# A Nanobody on a Helix-Turn-Helix Regulator, Substitution by Substitution

## The covered surface

The surface at stake belongs to a helix-turn-helix transcriptional regulator from Actinoalloteichus, a member of a broad class of DNA-binding proteins. The binder is a nanobody. Everything here is computed: a structure prediction model supplies the poses and ranks the mutants by its confidence in the interface, and no laboratory measurement stands behind any of it.

Target sequence: MTVSDSESWTIAEALNRLIDDYKERTGQPKLSIRALTRQMRSDGVTISHGTLQNLVNGSHGNPGRELQNSLARFFGVSPVYFDAPPTSLEVEVMGRFADLSPERQEAVLQLINDLHAEEHPPGETGDYRPR

Starting binder sequence: QVQLQESGGGLEQPGGSLRLSCATSGVTSDINNLGWYRQAPGKQRELVATFIGRGNINYADFVEGRFTISRDNAKNTVYLQMNGLRPEDTAVYYCHALRLVDGYGLSINYWGQGTQVTVSS

Predicted complex (target, then binder):
């Protein structure tokens, strides 16, 4: 198993995992950091090539929360992804999801969304905006 | 809900041209990629050209400037203009969409049924 059950990981570890997954999912196995930077800027992420390179190499410290949020949004993950690696169960679920047909993937997503909405109705704590 | 339907394949001579079309429906802002893959007999499916995100296009190296991807958002259609066709371009060409989903980086790949392109040797 390549995913640690430890409490946290570095930004570099998280980011490299996201980049590797992105390359595979988007069919860009040879995507360079420079080309990735251009794609990120095109989608509205404020980042330089040098900054992305240093984050990937682990040669510089933690980016501010705003940049972390922008990176998370670009990769399609929750910002909490940078706080801790996926658990073994989460990795297994992701893998099984990926093995489903698109129709079944959509059905699973709909079920998750329906159950989540039932447990977290728009509400008293500020998610609801009537009027 | 994403539906993809290809057309425009056929038989061509080397050096000839074809334009493939993909009618799309259900494409929303969470679609990260929209483009074309191909699969030759006995080979793995491989990228040809795709839109990525809001302003990027990626072409496979073998395209070598011969193919151009484009889209007409008013018609919900993605095109692949194929010029300078070679026998090695013979394959089934698939329209492809990649949907990124919230959560743990989940994604869904959608495929059309494919259109055959044959370039005589």
């Amino acid at each position: 198993m390549t995913v640690s059950d430890s409490e946290s990981w570095t930004i570099a570890e998280a980011l490299n995992r996201l980049i590797d997954d992105y390359k595979e999912r988007t069919g860009q196995p040879k995507l360079s950091i420079r080309a990735l930077t251009r794609q990120m800027r095109s989608d509205g992420v404020t980042i330089s090539h040098g900054t992305l390179q240093n984050l990937v190499n682990g040669s510089h410290g933690n980016p501010g929360r705003e940049l972390q949020n922008s990176l998370a949004r670009f990769f399609g993950v929750s910002p909490v992804y940078f706080d801790a690696p996926p658990t073994s169960l989460e990795v297994e679920v992701m893998g099984r999801f990926a093995d489903l047909s698109p129709e079944r993937q959509e059905a699973v997503l709909q079920l998750i969304n329906d159950l989540h909405a039932e447990e977290h109705p728009p509400g008293e704590t500020g998610d609801y905006r009537p009027r | 809900q994403v539906q993809l339907q290809e057309s425009g394949g056929g038989l061509e001579q080397p050096g000839g041209s074809l334009r493939l079309s993909c009618a799309t429906s259900g494409v929303t802002s969470d679609i990260n990629n929209l483009g074309w893959y191909r699969q030759a007999p006995g080979k793995q499916r491989e990228l040809v050209a795709t839109f990525i995100g809001r302003g990027n296009i990626n072409y496979a190296d073998f395209v070598e400037g011969r193919f151009t991807i484009s889209r007409d958002n008013a018609k919900n259609t993605v095109y692949l203009q194929m010029n300078g066709l070679r026998p090695e371009d013979t394959a089934v060409y698939y329209c492809h969409a990649l949907r990124l989903v919230d959560g743990y980086g989940l994604s869904i790949n959608y495929w059309g049924q494919g259109t055959q392109v044959t370039v005589s040797s």

Residues are numbered sequentially along each chain, not by an antibody scheme.

The covered surface mixes helices and loops. On one side, target residues Arg25, Thr26, Gln28, Gln39, Ser42 and Asp43 face the binder's CDR1 and CDR2. On the other, target Met94, Phe97, Pro102, Glu106 and Leu109 form a largely greasy patch with an acidic spot, met by CDR3. Each mutant below is compared with the working design, the best found so far, which at first is the starting binder.

## CDR3 against Met94, Phe97, Pro102 and Glu106

Problem: How would Gly55→Asn + Val101→Asn + Tyr110→Ile change the binder's engagement with the target?

Solution: It is predicted to weaken engagement severely, so the working design stays. Binder Gly55 sits lightly beside target Ser42, Val101 rests on Leu109, and Tyr110 covers Pro102 and hydrogen-bonds to Glu106. The mutant has no reliable modelled pose, so its new contacts are unknown. Isoleucine's inability to hydrogen-bond through its side chain may contribute, but the three substitutions cannot be separated.

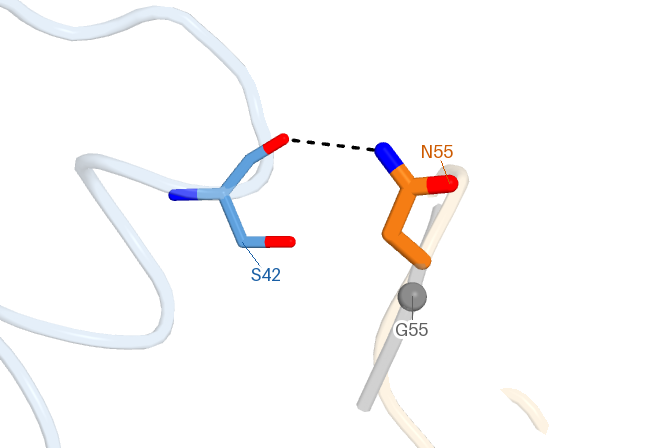
Gly55→Asn near target Ser42, with the old side chain in gray, the new one in orange and the target in blue. These views use one predicted model apiece and draw its polar contacts as dashes; the discussion ignores those that don't recur across predictions.

Problem: If it isn't too much trouble, could you let me know whether Leu106→Ile + Asn109→Glu + Tyr110→Val is likely to hurt the interaction with the target?

Solution: Yes, the prediction is that it hurts, and none of the three is kept. Ile106 still covers target Met94 and Phe97, and Glu109 stays a marginal neighbour of Pro102. Val110, however, only grazes Glu106, where Tyr110 had a hydrogen bond and packing. Arg99 gains a salt bridge with Glu106, yet the ranking still falls. The missing tyrosine hydroxyl is a plausible reason, though not an isolated one.

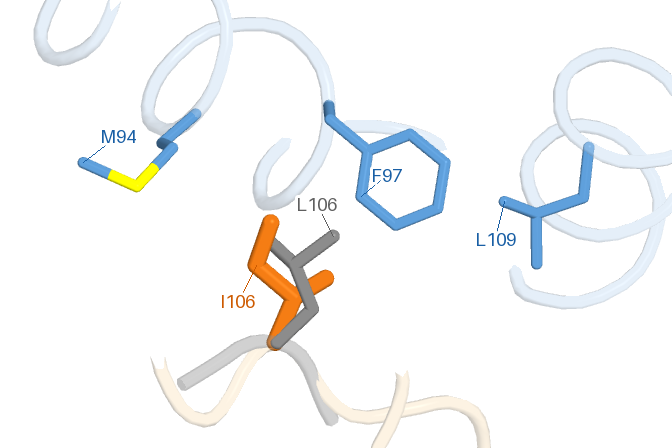
Leu106→Ile beside target Met94, Phe97 and Leu109.

Problem: Does Tyr110→Gly reduce binding to the target?

Solution: Yes, it reduces predicted binding, and the working design keeps Tyr110. This substitution stands alone, so the result belongs to position 110. Glycine leaves no steady contact where tyrosine held Pro102 and Glu106. Nearby, binder Ile108 exchanges Pro102 for Leu109. The likely reason is simply that glycine has no side chain to fill the space or bond to the glutamate.

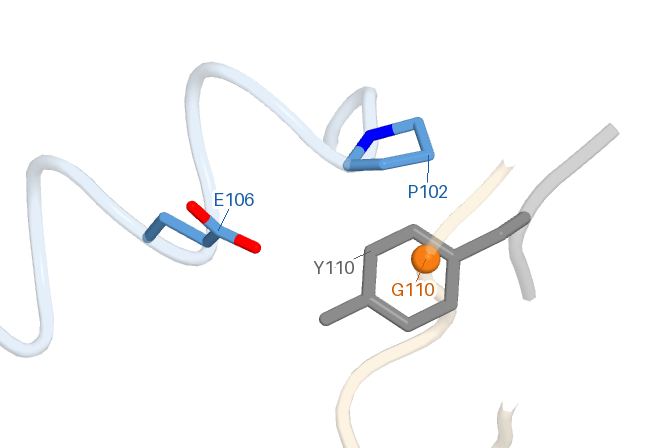
Tyr110→Gly near target Pro102 and Glu106.

Problem: Does Leu100→Tyr + Gly105→Val + Ser107→Ile weaken the interaction between the binder and the target?

Solution: Yes, it weakens the modelled interaction by a wide margin, and the working design is unchanged. Leu100 merely brushes target Arg25; Tyr100 lies against Arg25, Phe75 and Gly76 and hydrogen-bonds to Arg25 and to the backbone of Phe75. Val105 reaches Met94, while Ile107 keeps the same light neighbours as Ser107. The contacts grow in number, so they do not explain the drop.

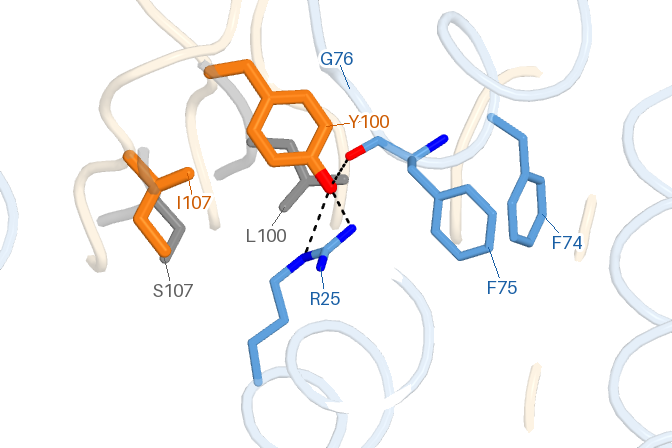
Leu100→Tyr and Ser107→Ile, with target Arg25, Phe74, Phe75 and Gly76.

## CDR2 over Gln39 and Ser42, with CDR3 at Met94

Problem: If we make Asn56→Trp + Leu106→Ala, do we lose affinity?

Solution: Yes, predicted affinity falls, and both substitutions are dropped. Asn56 lies on target Gln39 and hydrogen-bonds to Ser42; Trp56 covers Arg38 and Gln39 but loses that bond. Leu106 spans Met94 and Phe97, whereas Ala106 keeps only a faint contact with Met94. Alanine is probably too small to cover this greasy patch, though the tryptophan may share the blame.

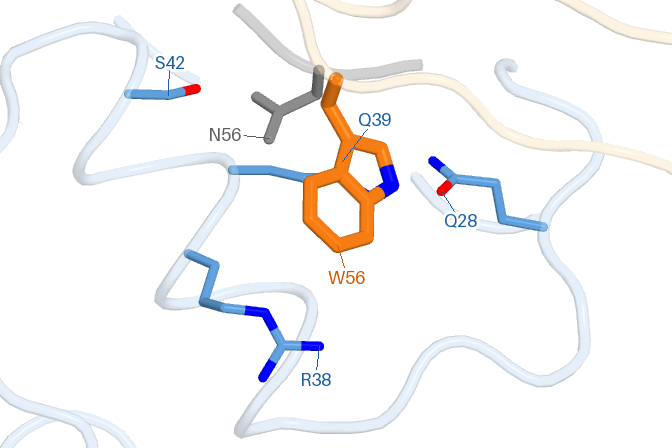
Asn56→Trp near target Gln28, Arg38, Gln39 and Ser42.

Problem: Is binding lost with Asn56→Arg + Leu106→Ala + Asn109→Asp?

Solution: Yes, binding is predicted to decline sharply, and the working design carries on unaltered. At stake are Asn56's contacts with target Gln39 and Ser42, Leu106's with Met94 and Phe97, and Asn109's slight ones with Pro102 and Gln105. The model settles on no trustworthy placement for the mutant. Losing leucine's bulk may again matter, but nothing here singles it out.

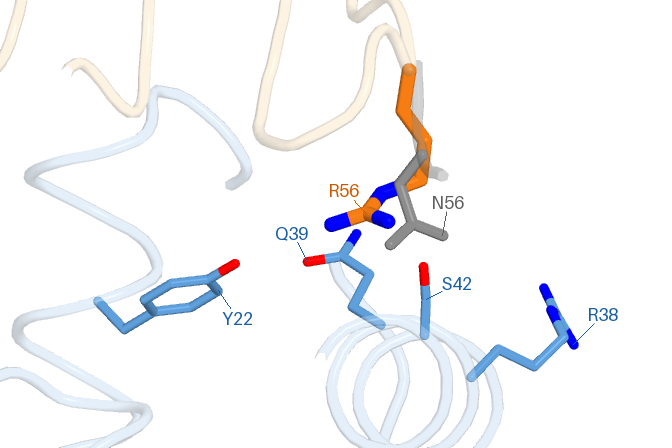
Asn56→Arg near target Tyr22, Arg38, Gln39 and Ser42.

Problem: How would Gly55→Asn + Tyr104→Arg change the binder's engagement with the target?

Solution: It is predicted to strengthen engagement, and both substitutions enter the working design. Asn55 now packs against target Ser42 and hydrogen-bonds to its backbone. Tyr104 touched only Met94; Arg104 adds Tyr81, hydrogen bonds to the backbone of Ala84 and Pro85, and a salt bridge with Glu90. Binder Asn32 and Asn33 also pick up hydrogen bonds to Arg25. Arginine's positive charge plausibly suits Glu90, but the gain is shared.

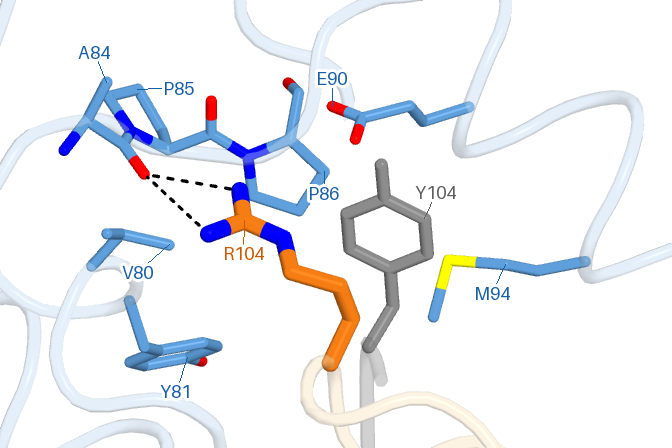
Tyr104→Arg among target Val80, Tyr81, Ala84, Pro85, Pro86, Glu90 and Met94.

Problem: If it isn't too much trouble, could you let me know whether Ile52→Leu + Arg99→Gln + Leu100→Phe is likely to hurt the interaction with the target?

Solution: Yes, it likely hurts it badly, by the model's reckoning, and the working design stands. Leu52 keeps target Thr26 but loses Tyr22. Gln99 gives up Arg99's slight contact with Glu106 and Leu109, while Phe100 adds Gly76 to Arg25. Hydrogen bonds from Asn32, Asn33 and Asn58 disappear too. Leucine's different branching may fit less well beside Tyr22, but the three changes are entangled.

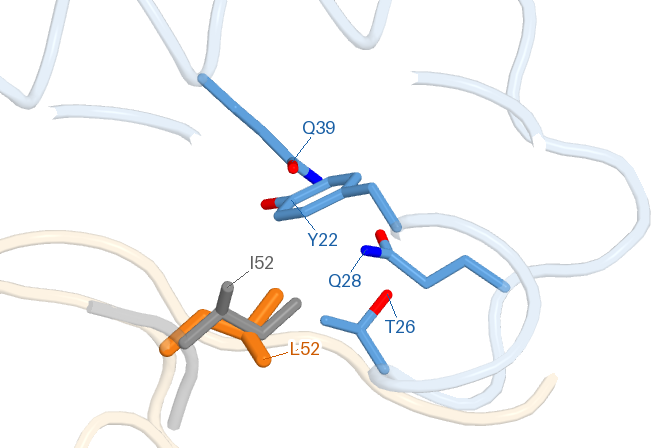
Ile52→Leu near target Tyr22, Thr26, Gln28 and Gln39.

## The CDR3 tip and the Asp43 side

Problem: Does Asp102→Gly reduce binding to the target?

Solution: No, it increases predicted binding, and Gly102 joins the working design. Neither aspartate nor glycine has a steady contact with the target here. The only recorded difference lies elsewhere: binder Leu47 no longer rests on target Gly27. The contacts therefore leave the gain unexplained, though the substitution was made alone and the result is its own.

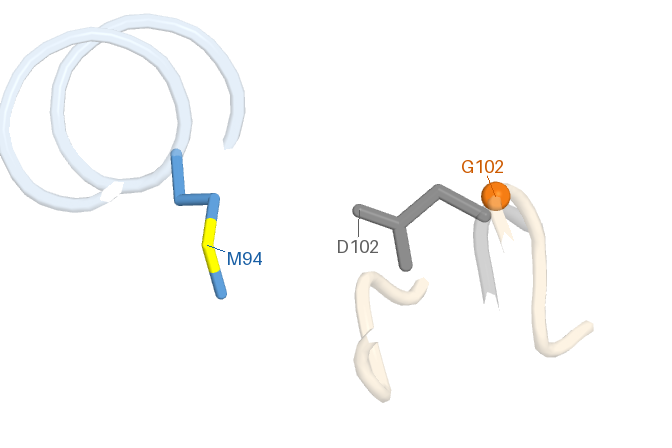
Asp102→Gly in CDR3, with target Met94.

Problem: Does Ile52→Arg + Arg104→Ser weaken the interaction between the binder and the target?

Solution: Yes, it greatly weakens the predicted interaction, and the working design holds on to Ile52 and Arg104. Arg52 leaves target Tyr22 and Thr26 for Asp43 and Phe74, forming a salt bridge with Asp43. Ser104 keeps only a faint contact with Met94, and the whole pose shifts. Serine, short and uncharged, cannot replace Arg104's salt bridge with Glu90, which is a likely part of the loss.

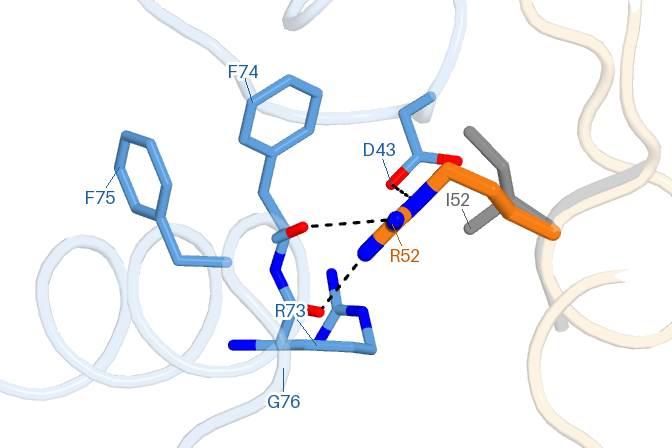
Ile52→Arg near target Asp43, Arg73, Phe74, Phe75 and Gly76, with the old binder laid onto the new pose.

Problem: If we make Arg54→Asn + Leu100→Tyr, do we lose affinity?

Solution: Yes, affinity falls in the prediction, and neither substitution is adopted. Arg54's side chain hydrogen-bonds to the backbone of target Asp43; Asn54 is left with a passing contact. Tyr100 keeps Arg25 and adds Phe75 and Gly76. Asparagine's shorter reach may cost the Asp43 bond, and the wider spread of Tyr100 does not make up for it.

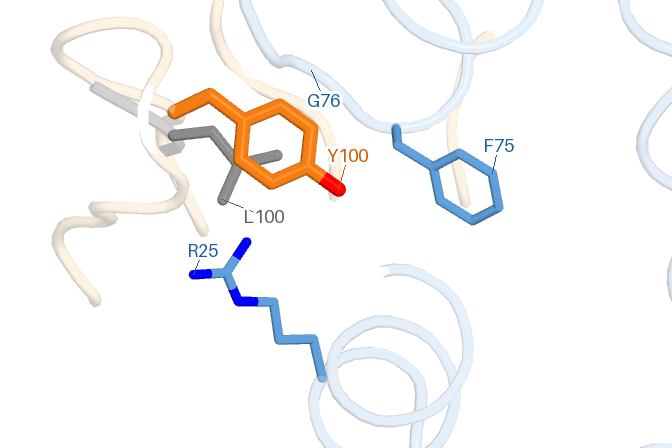
Leu100→Tyr near target Arg25, Phe75 and Gly76.

Problem: Is binding lost with Asn32→Asp + Thr50→Leu + Arg54→His?

Solution: No, the model expects it to be gained, and all three substitutions are carried forward. Asp32 moves from the edge of target Arg25 to the edge of Arg131. Leu50 packs against Thr26, which Thr50 only skimmed. His54 loses the side-chain bond to Asp43 but makes one through its own backbone. Leucine's larger nonpolar surface is a reasonable source of the gain, though no mutant tests it alone.

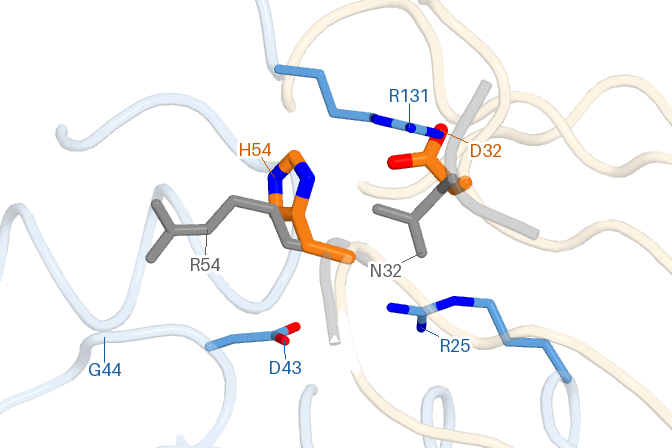
Arg54→His and Asn32→Asp, with target Arg25, Asp43, Gly44 and Arg131.

## CDR3 at Val77 and Met94, CDR2 at Gln28

Problem: How would Gly105→Trp change the binder's engagement with the target?

Solution: It is predicted to weaken engagement drastically, so Gly105 remains in the working design. Glycine sits lightly by target Val77, while Trp105 spreads over Tyr81, Pro86 and Met94. Its neighbour Arg104 loses Pro86 and turns to Val77. The tryptophan seems to crowd ground that Arg104 already uses, so more contact at one residue does not mean a better interface.

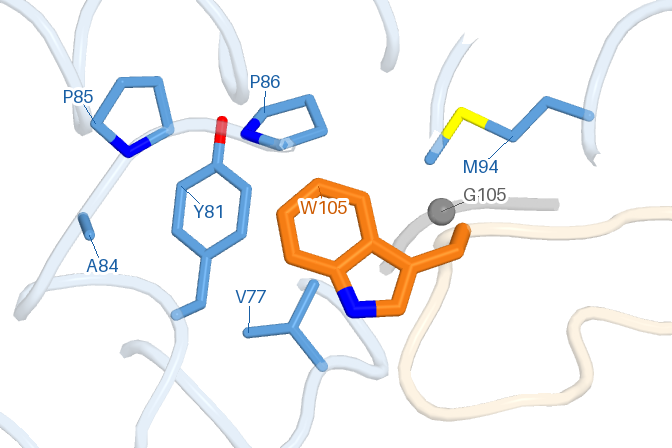
Gly105→Trp among target Val77, Tyr81, Ala84, Pro85, Pro86 and Met94.

Problem: If it isn't too much trouble, could you let me know whether Gly53→Met + Asn58→Gln + Leu100→Gln is likely to hurt the interaction with the target?

Solution: Yes, a heavy loss is predicted, and the working design is kept. Met53 makes only light contacts around target Asp43 and Phe74. Gln58 stays on Gln28 but loses Asn58's hydrogen bonds to the backbone of Thr26 and Gly27. Gln100 swaps Arg25 for Gly76 and the backbone of Phe75. Asn55 also loses its side-chain hold on Ser42. Glutamine's extra length may spoil position 58, but the blame is shared.

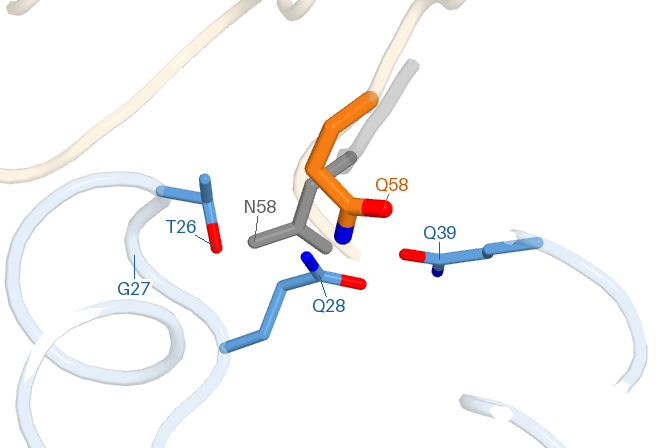
Asn58→Gln near target Thr26, Gly27, Gln28 and Gln39.

Problem: Does Asp30→Phe + Arg99→Tyr + Leu106→Lys reduce binding to the target?

Solution: Yes, it reduces predicted binding by a large margin, and nothing is carried forward. Phe30 does settle on target Arg129 and Arg131. Tyr99, however, loses Arg99's salt bridge with Glu106, and Lys106 keeps Met94 but not Phe97. Val101 also comes away from Leu109. A charged lysine probably suits this greasy patch poorly, though three changes act at once.

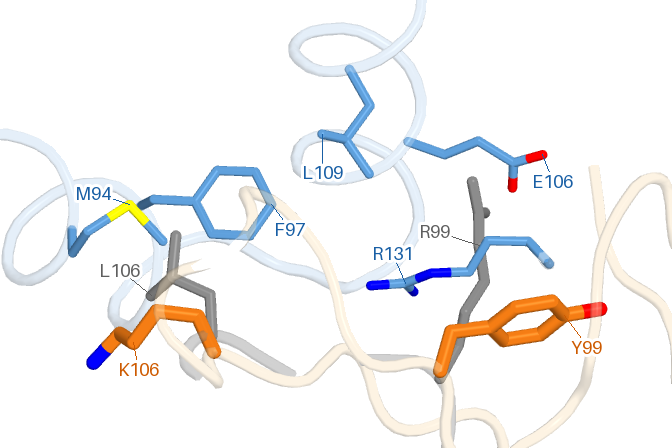
Leu106→Lys and Arg99→Tyr, with target Met94, Phe97, Glu106, Leu109 and Arg131.

## CDR1 at Arg25 and the two ends of CDR3

Problem: Does Asn33→Leu weaken the interaction between the binder and the target?

Solution: Yes, the prediction shows it much weakened, and Asn33 stays in the working design. Asn33's side chain hydrogen-bonds to the backbone of target Arg25. Leucine cannot make such a bond, which probably matters, since this is the only substitution. The mutant's pose is too uncertain to say what Leu33 does instead.

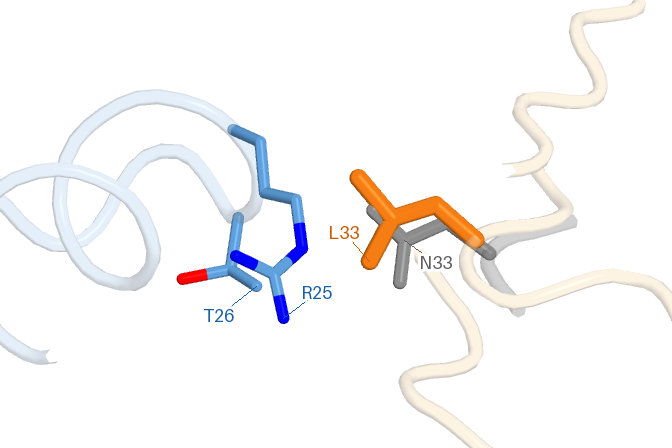
Asn33→Leu near target Arg25 and Thr26, with the mutant laid onto the earlier design's pose.

Problem: If we make Leu98→Glu + Gly105→Thr, do we lose affinity?

Solution: Yes, predicted affinity falls, and the working design does not change. Glu98 still lies on target Arg25 and adds a salt bridge with it, a sensible pairing of charges. Thr105 moves from Val77 to Asp21. Meanwhile Asn33's bond to Arg25 and Arg99's salt bridge with Glu106 vanish. One new charge pair apparently does not repay those losses.

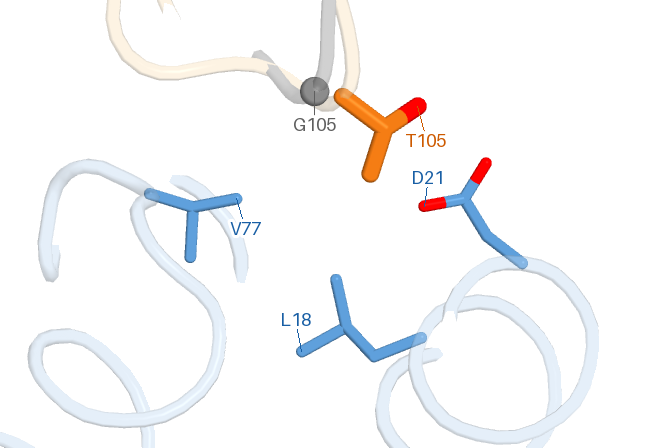
Gly105→Thr near target Leu18, Asp21 and Val77.

Problem: Is binding lost with Ser29→Gly + Val101→Asn + Tyr110→Met?

Solution: Yes, binding is predicted to decline steeply, and the substitutions are set aside. Position 29 has no steady contact either way. Asn101 loses target Phe97 and only skims Leu109, and Met110 keeps a trace of Pro102 without the Glu106 hydrogen bond. Polar asparagine is probably a poor match for the greasy pair that Val101 covers, but Met110 may weigh as much.

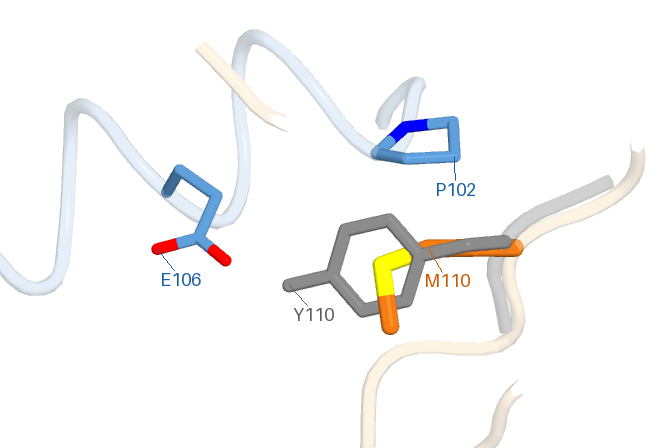
Tyr110→Met near target Pro102 and Glu106.

## The final design

The best design overall is the Asn32→Asp + Thr50→Leu + Arg54→His mutant, which also carries Gly55→Asn, Tyr104→Arg and Asp102→Gly. It is predicted to be far better than the starting binder, with a confident modelled interface.

Final binder sequence: QVQLQESGGGLEQPGGSLRLSCATSGVTSDIDNLGWYRQAPGKQRELVALFIGHNNINYADFVEGRFTISRDNAKNTVYLQMNGLRPEDTAVYYCHALRLVGGRGLSINYWGQGTQVTVSS

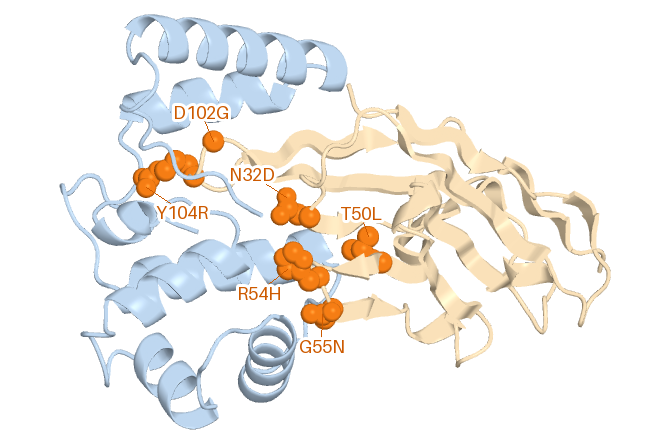
The whole final complex, with the target in pale blue, the binder in pale orange and the side chains that differ from the start as orange spheres.

## What this target wants from a binder

The clearest predicted lessons come from substitutions made alone. Position 110 favors tyrosine, which covers Pro102 and bonds to Glu106: glycine alone does worse, and isoleucine, valine and methionine fall in company. Position 33 favors asparagine, whose side chain bonds to the Arg25 backbone. Position 105 favors glycine: tryptophan alone is far worse, and valine and threonine also fall in mixed mutants. Glycine at 102 helps for reasons the contacts do not show.

Other lessons are less certain because changes came together. Position 104 appears to want a long, positive side chain for Glu90. Position 106 seems to want leucine over Met94 and Phe97, as isoleucine, alanine and lysine all sit in losing mutants, and valine at 101 looks better than asparagine. In CDR2, the predictions favor isoleucine at 52, asparagine at 56 and 58, and, more tentatively, asparagine at 55 and leucine at 50.

What to avoid is bulk at 105, polar or shrunken side chains over the greasy patch, and trust in contact counts. Tyrosine at 100 gains contacts twice, each time in a mutant predicted to bind less well.